# Fitting a helical minibinder to the C15orf40 homolog

On one helix of the rodent UPF0235 protein C15orf40 homolog, a leucine offers a greasy foothold among charged glutamates and an arginine. This protein is our target, and its designed partner is a 72-residue minibinder.

The target sequence: MPKKAGATSKGKNQTKEPETPPPPTGPVATDSKGFVTIAIHAKPGSKQNAVTDLNTEAVGVAIAAPPSEGEANAELCRYLSKVLDLRKSDVVLDKGGKSREKVVKLLASTTPEEVLEKLRTEAEKK

The starting binder: HEEEEERERKLRRRLRSYLIVIIYYYNQIRYYRRAARGGAARRLIARLRRKLRYYIRKYYRVARELAAAEAQ

This is the structural model for those sequences.
């Protein structure tokens, strides 16, 4: 019986968010531990840092650093910390250190909603 | 006229960005309607719906601007 109708249902009827994370529905999501994650398509070697586009699978980010993995990764996290108004220590590379397809994890108390709006706003600057 | 084409390209990019945000809110509403019950869940869904309506209005405003530019 997955649903409880017409009864006092405390076991499955909760007043807070679901215990399982929402399914991934775009480039900004929540991982299993509740941290916000951002799927990144990295474009190093650019003249300026920019959020270039939002897509269903990733956020395109131009990175003003050489394509060397260490320099590009550090600059990506630094840039996103400024865009998202977070401390630099709260923006960490979770996956894709050697890949253009990266995942950044946010250690701060924030929401996918706030992150997505800040990225969208930054993308308008072009 | 190259400036007008560049403006149209920027408007199309903006439409896509609004669409991504709209899809996010739509899917969040769907998820919480199925997975959660109670007053806190209803308040969350109501807030998400206000955000969804806001971004839909933004989307249509840009779409009208793009349509006007293309008619030139």
């Amino acid at each position: 019986m997955p649903k409880k109708a017409g009864a006092t249902s405390k076991g499955k009827n909760q007043t807070k968010e679901p215990e399982t994370p929402p399914p991934p529905t775009g480039p900004v999501a929540t991982d299993s531990k509740g941290f916000v994650t951002i799927a990144i398509h990295a474009k190093p070697g650019s003249k300026q840092n920019a959020v270039t586009d939002l897509n269903t699978e990733a956020v395109g980010v131009a990175i003003a650093a050489p394509p060397s993995e260490g320099e590009a990764n550090a600059e990506l996290c630094r840039y996103l910390s400024k865009v998202l108004d977070l401390r630099k220590s709260d923006v960490v590379l979770d996956k894709g250190g050697k890949s253009r397809e990266k995942v950044v994890k946010l250690l701060a108390s924030t929401t996918p909603e706030e992150v997505l709006e800040k990225l969208r706003t930054e993308a308008e600057k072009k | 006229h190259e400036e007008e084409e560049e403006r149209e390209r920027k408007l199309r990019r903006r439409l896509r960005s609004y669409l991504i945000v709209i899809i996010y809110y739509y899917n969040q509403i769907r998820y919480y309607r199925r997975a959660a019950r109670g007053g806190a869940a209803r308040r969350l869904i109501a807030r998400l719906r206000r955000k969804l309506r806001y971004y839909i209005r933004k989307y249509y405003r840009v779409a009208r601007e793009l349509a006007a530019a293309e008619a030139q």

That leucine is the target's Leu116, and its helical neighbours include Glu113, Glu117, Arg120 and Glu124. The site also takes in a strand around Leu54 and a proline-rich loop. The starting binder lays its first helix across all three regions, while its second helix reaches the target's Glu113 and Glu117.

Each mutant is made from the running best, initially the starting binder. All the structures and outcomes here are computed predictions about the interface, not measurements.

## 1. Position 31

Is the binder predicted to attach better with isoleucine in place of Tyr31? No, about as before, so the tyrosine stays.

Tyr31 hydrogen-bonds to Thr20 in the target's loop and rests against Pro22 and Pro23. Isoleucine finds no lasting partner, but the binder shifts and its Tyr25 gains a hydrogen bond to target Glu117, which may offset the loss.

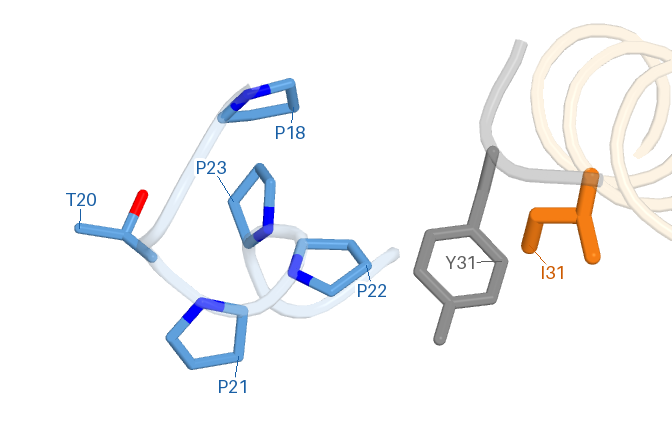
Isoleucine (orange) in place of Tyr31 (gray), with target residues including Thr20, Pro22 and Pro23 in blue. In every panel, a dashed line is a polar contact in that particular model; the discussion ignores those that don't recur across predictions.

## 2. Positions 24, 41 and 44

Would you expect methionine in place of Tyr24, glycine in place of Ala41 and isoleucine in place of Leu44 to loosen the binder's hold? Yes, the predicted hold loosens greatly.

The mutant cannot be placed reliably on the target. Of the three original residues, only Tyr24 makes steady contact, lying against target Pro112, Glu113 and Leu116. Losing its broad ring is the likeliest cause, though the other edits may contribute.

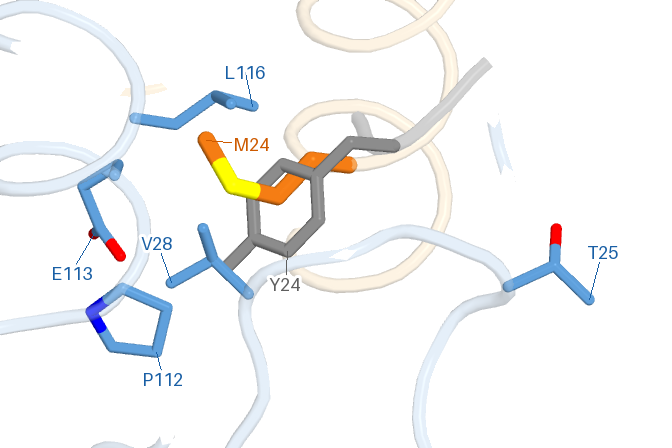
Methionine in place of Tyr24, near target Pro112, Glu113 and Leu116.

## 3. Position 20

Any binding penalty from methionine in place of Ile20? Yes, a large predicted one.

Ile20 nestles against target Leu54, Asn55 and Thr56, and with methionine no convincing complex forms. Both side chains are hydrophobic, so this spot seems to care about shape: isoleucine branches near the backbone, while methionine is long and flexible.

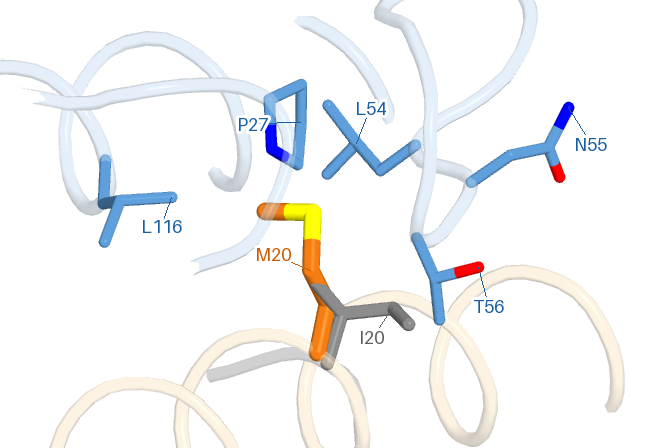
Methionine in place of Ile20, beside target Leu54, Asn55 and Thr56.

## 4. Positions 10, 17 and 41

What is the net effect of tyrosine in place of Lys10, alanine in place of Ser17 and glycine in place of Ala41? A gain in predicted binding, and this mutant becomes the running best.

Lys10 has no steady partner, whereas tyrosine lies against target Glu124 and Lys126. The binder's Arg13 also gains a hydrogen bond to the backbone of target Ala123. Position 17 only grazes the target before and after, and position 41 stays unengaged. The new ring is a plausible explanation, but the edits arrive together.

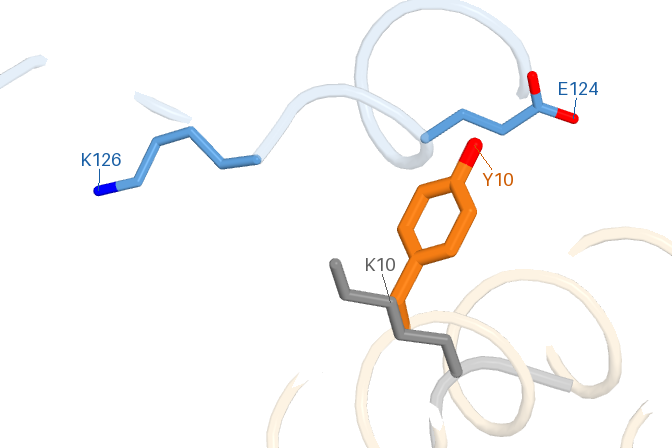
Tyrosine in place of Lys10, with target Glu124 and Lys126.

## 5. Positions 18, 47 and 55

Does the binder attach better with phenylalanine in place of Tyr18, histidine in place of Arg47 and arginine in place of Tyr55? No, it is predicted to attach far less well.

The original residues each make a polar link: Tyr18 hydrogen-bonds to target Arg120, Arg47 forms a salt bridge with target Glu113, and Tyr55 hydrogen-bonds to target Glu117. Disturbing all three may be why the mutant has no dependable placement.

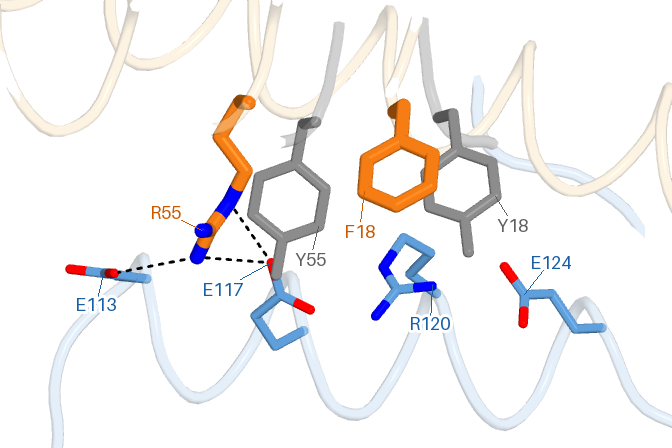
Arginine in place of Tyr55 and phenylalanine in place of Tyr18, near target Glu117, Arg120 and Glu124.

## 6. Position 34

Should serine in place of Arg34 loosen the hold? No, the modelled hold is essentially unchanged, and the edit is not kept.

Neither side chain makes lasting contact with the target, so there is probably little to lose.

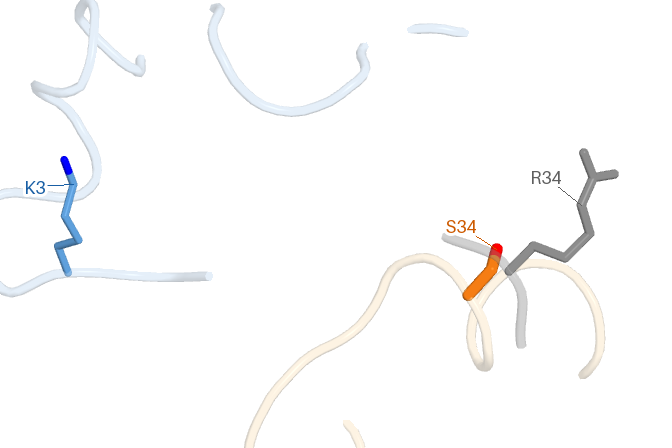
Serine in place of Arg34, with target Lys3.

## 7. Positions 10, 17 and 24

Is there a penalty for aspartate in place of Tyr10, glutamate in place of Ala17 and asparagine in place of Tyr24? Yes, predicted binding suffers badly.

Two rings go at once, one from target Glu124 and Lys126, the other from the patch around target Leu116. The new negative charges may also be unwelcome near the target's glutamates. With no trustworthy structure for the complex, these remain inferences.

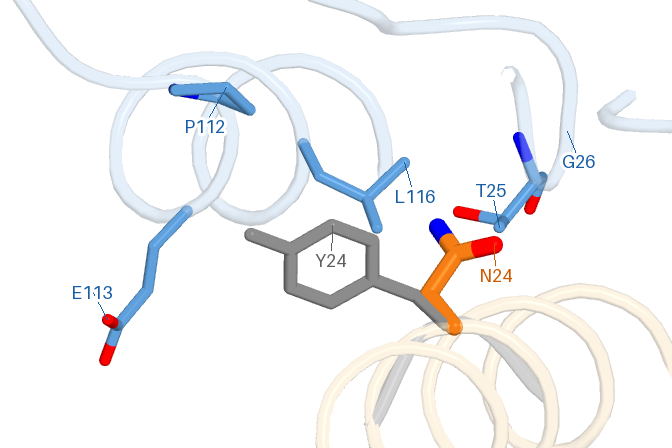
Asparagine in place of Tyr24, laid onto the earlier pose near target Pro112, Glu113 and Leu116.

## 8. Positions 20 and 31

Where does binding end up with valine in place of Ile20 and tryptophan in place of Tyr31? At a net predicted gain, and both edits join the running best.

Valine keeps isoleucine's contacts with target Pro27, Leu54, Asn55 and Thr56 using one carbon fewer. Tryptophan spreads along the target's loop from Glu19 to Pro22, retaining a hydrogen bond to the Thr20 backbone; aromatic rings often sit well against prolines. Elsewhere, binder Arg13 settles against target Thr52 and Asp53, and binder Arg16 forms a salt bridge with that aspartate. Either edit, or both, could be responsible.

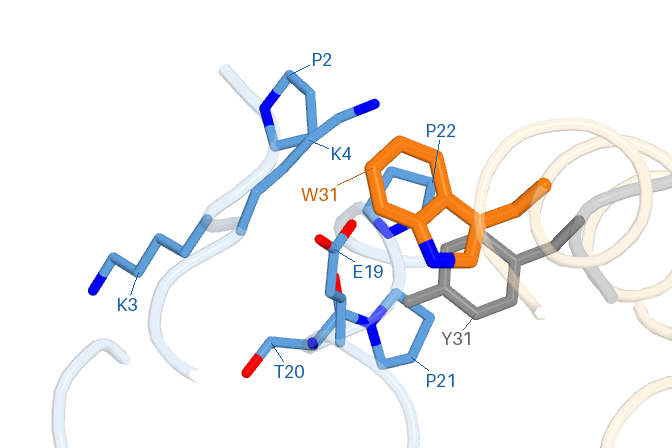
Tryptophan in place of Tyr31, alongside target Glu19, Thr20, Pro21 and Pro22.

## 9. Position 10

Does arginine in place of Tyr10 help the binder attach? No, it attaches less well in the prediction.

Tyrosine leans on target Glu124 and Lys126 and hydrogen-bonds to the glutamate's backbone. Arginine merely brushes the lysine, whose like charge may repel it. The binder's Arg13 also loses target Thr52, Asp53 and Ala123, suggesting that the ring steadies this end of the helix.

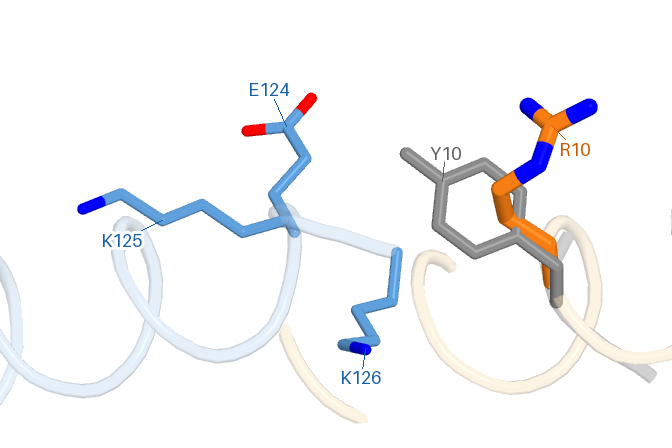
Arginine in place of Tyr10, near target Glu124, Lys125 and Lys126.

## 10. Positions 23 and 27

Would asparagine in place of Ile23 and alanine in place of Asn27 weaken the grip? No, the computed grip is about the same, and the running best stands.

Ile23's faint contacts with target Thr25 and Thr56 vanish, as do the hydrogen bonds from Asn27 to target Thr25 and from binder Tyr18 to target Arg120. These links appear to add little, perhaps because water can stand in for the polar partners.

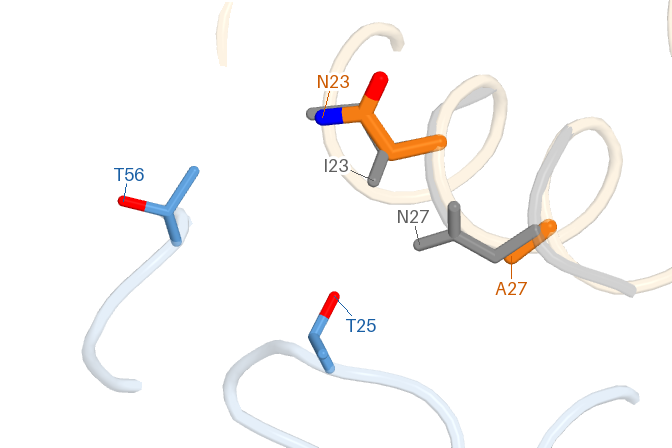
Alanine in place of Asn27 and asparagine in place of Ile23, with target Thr25 and Thr56.

## 11. Positions 21 and 24

Any cost to tyrosine in place of Val21 and methionine in place of Tyr24? Yes, a heavy cost in predicted binding.

Locally, things look fine. Tyrosine keeps valine's contact with target Arg120, adding Leu116 and a hydrogen bond to Glu117, while methionine still covers target Glu113 and Leu116. But the binder shifts, and its Tyr10 comes away from target Glu124 and Lys126. Local gains may be costing it a distant anchor.

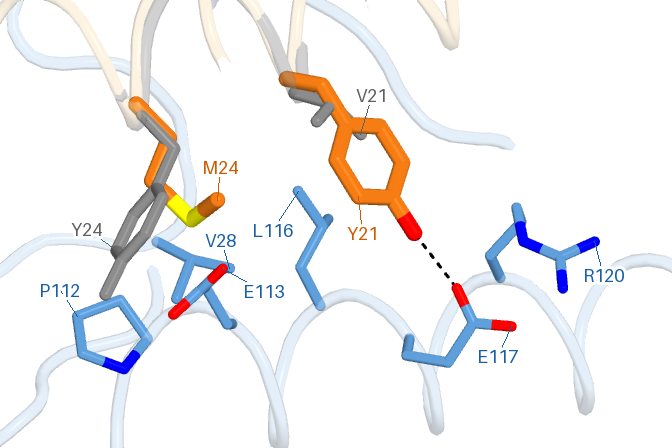
Methionine in place of Tyr24 and tyrosine in place of Val21, with the old binder laid onto the new pose near target Leu116, Glu117 and Arg120.

## 12. Positions 20, 31 and 32

What is the net result of phenylalanine in place of Val20, arginine in place of Trp31 and asparagine in place of Tyr32? A loss in modelled binding.

Phenylalanine reaches target Leu116 but gives up Thr56. Arginine leaves tryptophan's stretch of the target loop for Pro23 and Thr25, and asparagine drops tyrosine's contact with target Pro18. The binder moves and its Tyr10 again disengages, with no single edit clearly to blame.

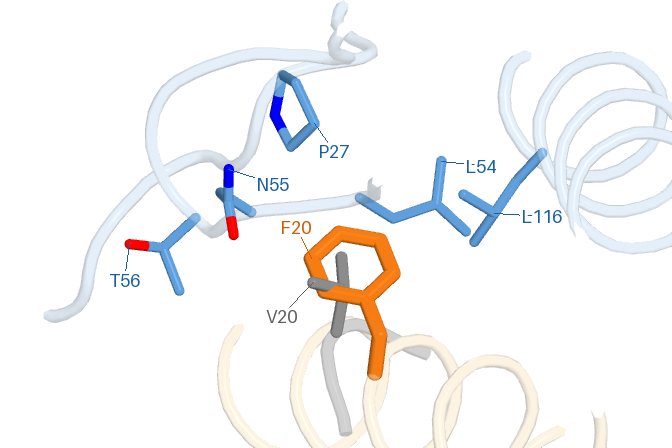
Phenylalanine in place of Val20, among target Pro27, Leu54, Thr56 and Leu116.

## 13. Positions 10 and 20

Is attachment better with glutamate in place of Tyr10 and tyrosine in place of Val20? No, it is predicted to be far worse.

No reliable bound arrangement emerges. Glutamate replaces the ring beside target Glu124 with a like charge, while tyrosine adds bulk where valine fits against the target's strand. Either could hurt.

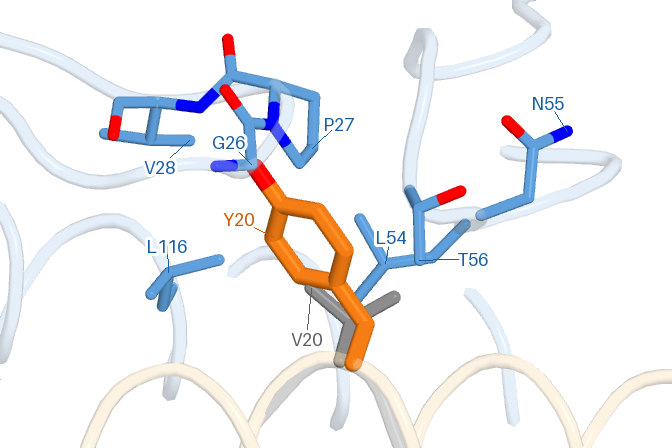
Tyrosine in place of Val20, laid onto the earlier pose beside target Pro27, Leu54 and Asn55.

## 14. Position 21

Would you expect leucine in place of Val21 to loosen the hold? No, it tightens the predicted hold, and this mutant becomes the running best.

Valine rests on target Arg120 alone, whereas leucine, one carbon longer, also reaches Leu116. That hydrophobic contact probably helps, as may leucine's greater comfort in a helix. Nearby, binder Tyr18 switches its hydrogen bond from target Arg120 to Glu124, and binder Arg14 loses its salt bridge to that glutamate.

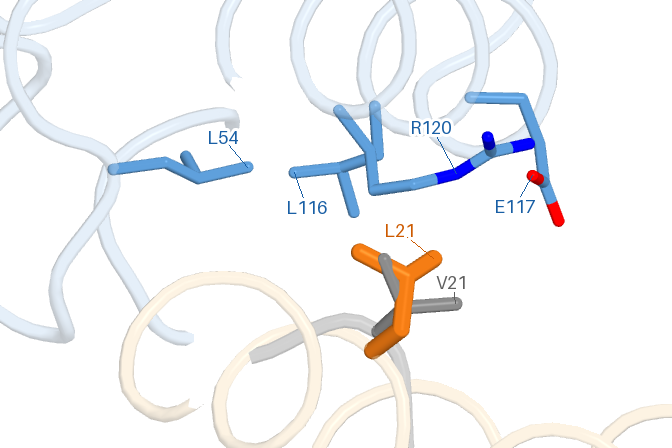
Leucine in place of Val21, with target Leu116 and Arg120.

## 15. Positions 28 and 40

Any penalty from methionine in place of Gln28 and glutamate in place of Ala40? None is predicted, and no bonus either, so neither edit is kept.

Position 28 trades target Pro22 for Pro24, and position 40 loses a glancing touch on target Lys16. The binder's Asn27 and Trp31 also lose their hydrogen bonds to the target loop, suggesting that those bonds matter little.

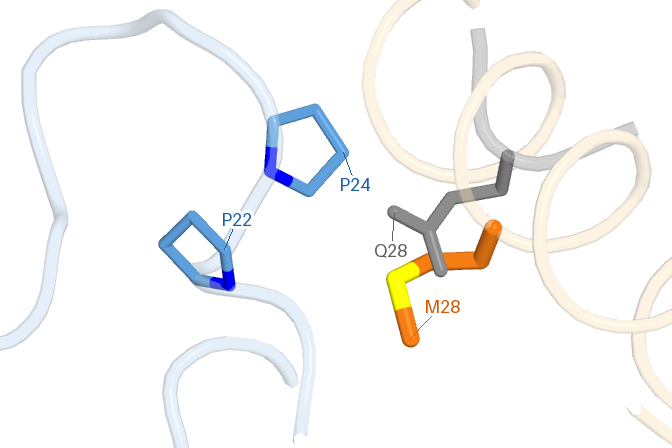
Methionine in place of Gln28, near target Pro22 and Pro24.

## 16. Position 20

What is the net effect of tyrosine in place of Val20 on its own? A loss in predicted binding.

Tyrosine keeps valine's partners and adds target Gly26, Leu116 and a hydrogen bond to the Val28 backbone. However, the binder's Leu21 loses its contact with target Leu116. The ring seems to win its extra contacts at a useful neighbour's expense.

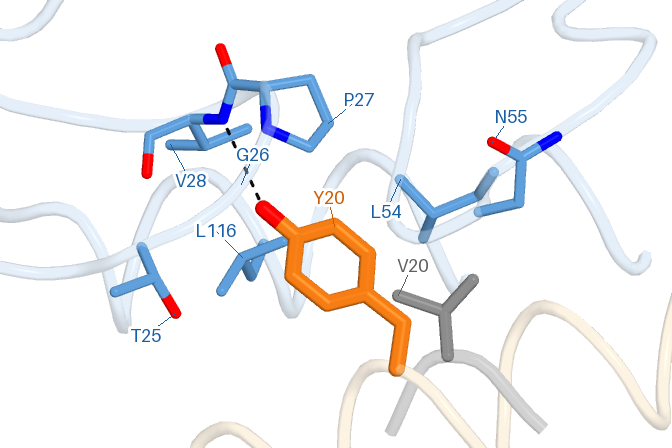
Tyrosine in place of Val20, among target Gly26, Pro27, Val28 and Leu116.

## 17. Position 20

Does the binder attach better with tryptophan in place of Val20? No, its computed attachment is far poorer.

The mutant finds no credible seat on the target. The double ring is probably too bulky for valine's space between target Pro27 and the strand around Leu54.

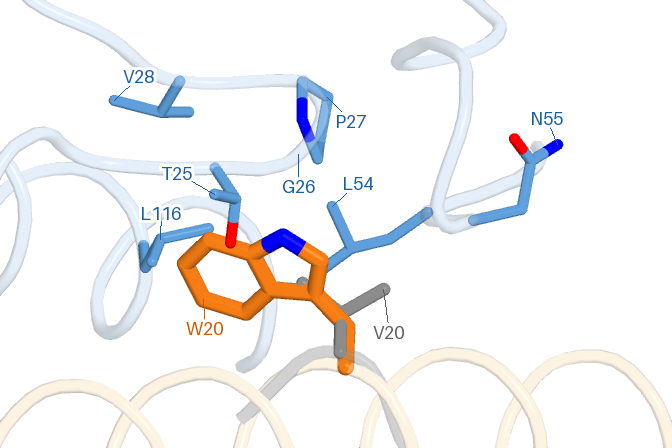
Tryptophan in place of Val20, laid onto the earlier pose near target Pro27, Leu54 and Leu116.

## 18. Positions 24, 35 and 47

Would lysine in place of Tyr24, tyrosine in place of Ala35 and tyrosine in place of Arg47 loosen the hold? Yes, the predicted hold loosens sharply.

The edits remove the ring on target Glu113 and Leu116, add bulk where alanine meets target Pro18, and take away a salt bridge to target Glu113. The mutant's placement is too uncertain to tell these effects apart.

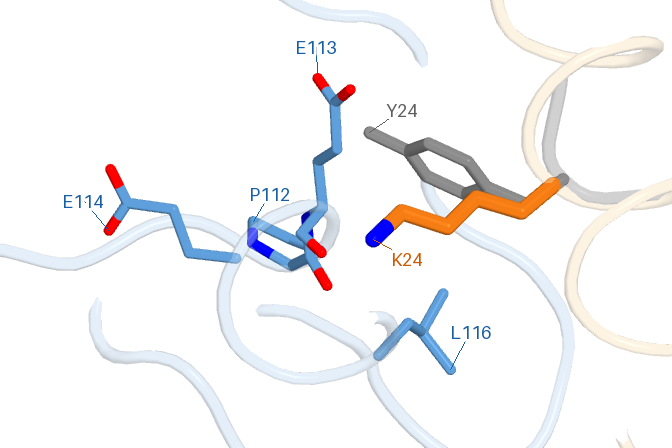
Lysine in place of Tyr24, laid onto the earlier pose beside target Pro112, Glu113 and Leu116.

## What this target wants

The best design overall is mutant 14, predicted to bind far better than the start through a confidently modelled interface. It carries Tyr10, Ala17, Val20, Leu21, Trp31 and Gly41 as its changes.

Its sequence: HEEEEERERYLRRRLRAYLVLIIYYYNQIRWYRRAARGGAGRRLIARLRRKLRYYIRKYYRVARELAAAEAQ

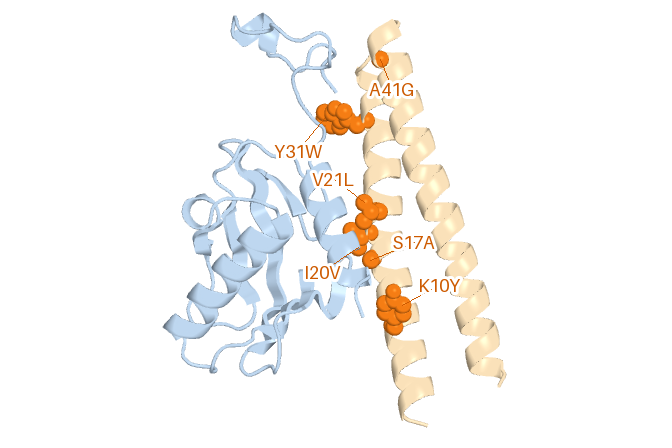
The final complex, with the target pale blue, the binder pale orange and the side chains that differ from the start as orange spheres.

The predictions favor a closely fitted hydrophobic centre on the binder's first helix. Position 20 suits valine or isoleucine, both compact and branched near the backbone, against the target's strand. Position 21 suits leucine, spanning target Leu116 and Arg120. Binder Tyr24 looks worth keeping: every mutant that replaces it fares far worse, although none changes it alone.

On either side, the predictions favor aromatic rings, with tyrosine at position 10 against target Glu124 and Lys126 and, less certainly, tryptophan at 31 along the proline-rich loop. Polar links complete the interface, from binder Arg16 to target Asp53, and from binder Tyr18, Tyr25, Arg47, Lys51 and Tyr55 to the glutamates of the target's helix, though their individual worth is untested. Hydrogen bonds to the proline-rich loop appear more dispensable.

The changes to avoid, by these predictions, are methionine or aromatic bulk at position 20, a charged side chain at position 10, and disturbing several links to the target's helix at once.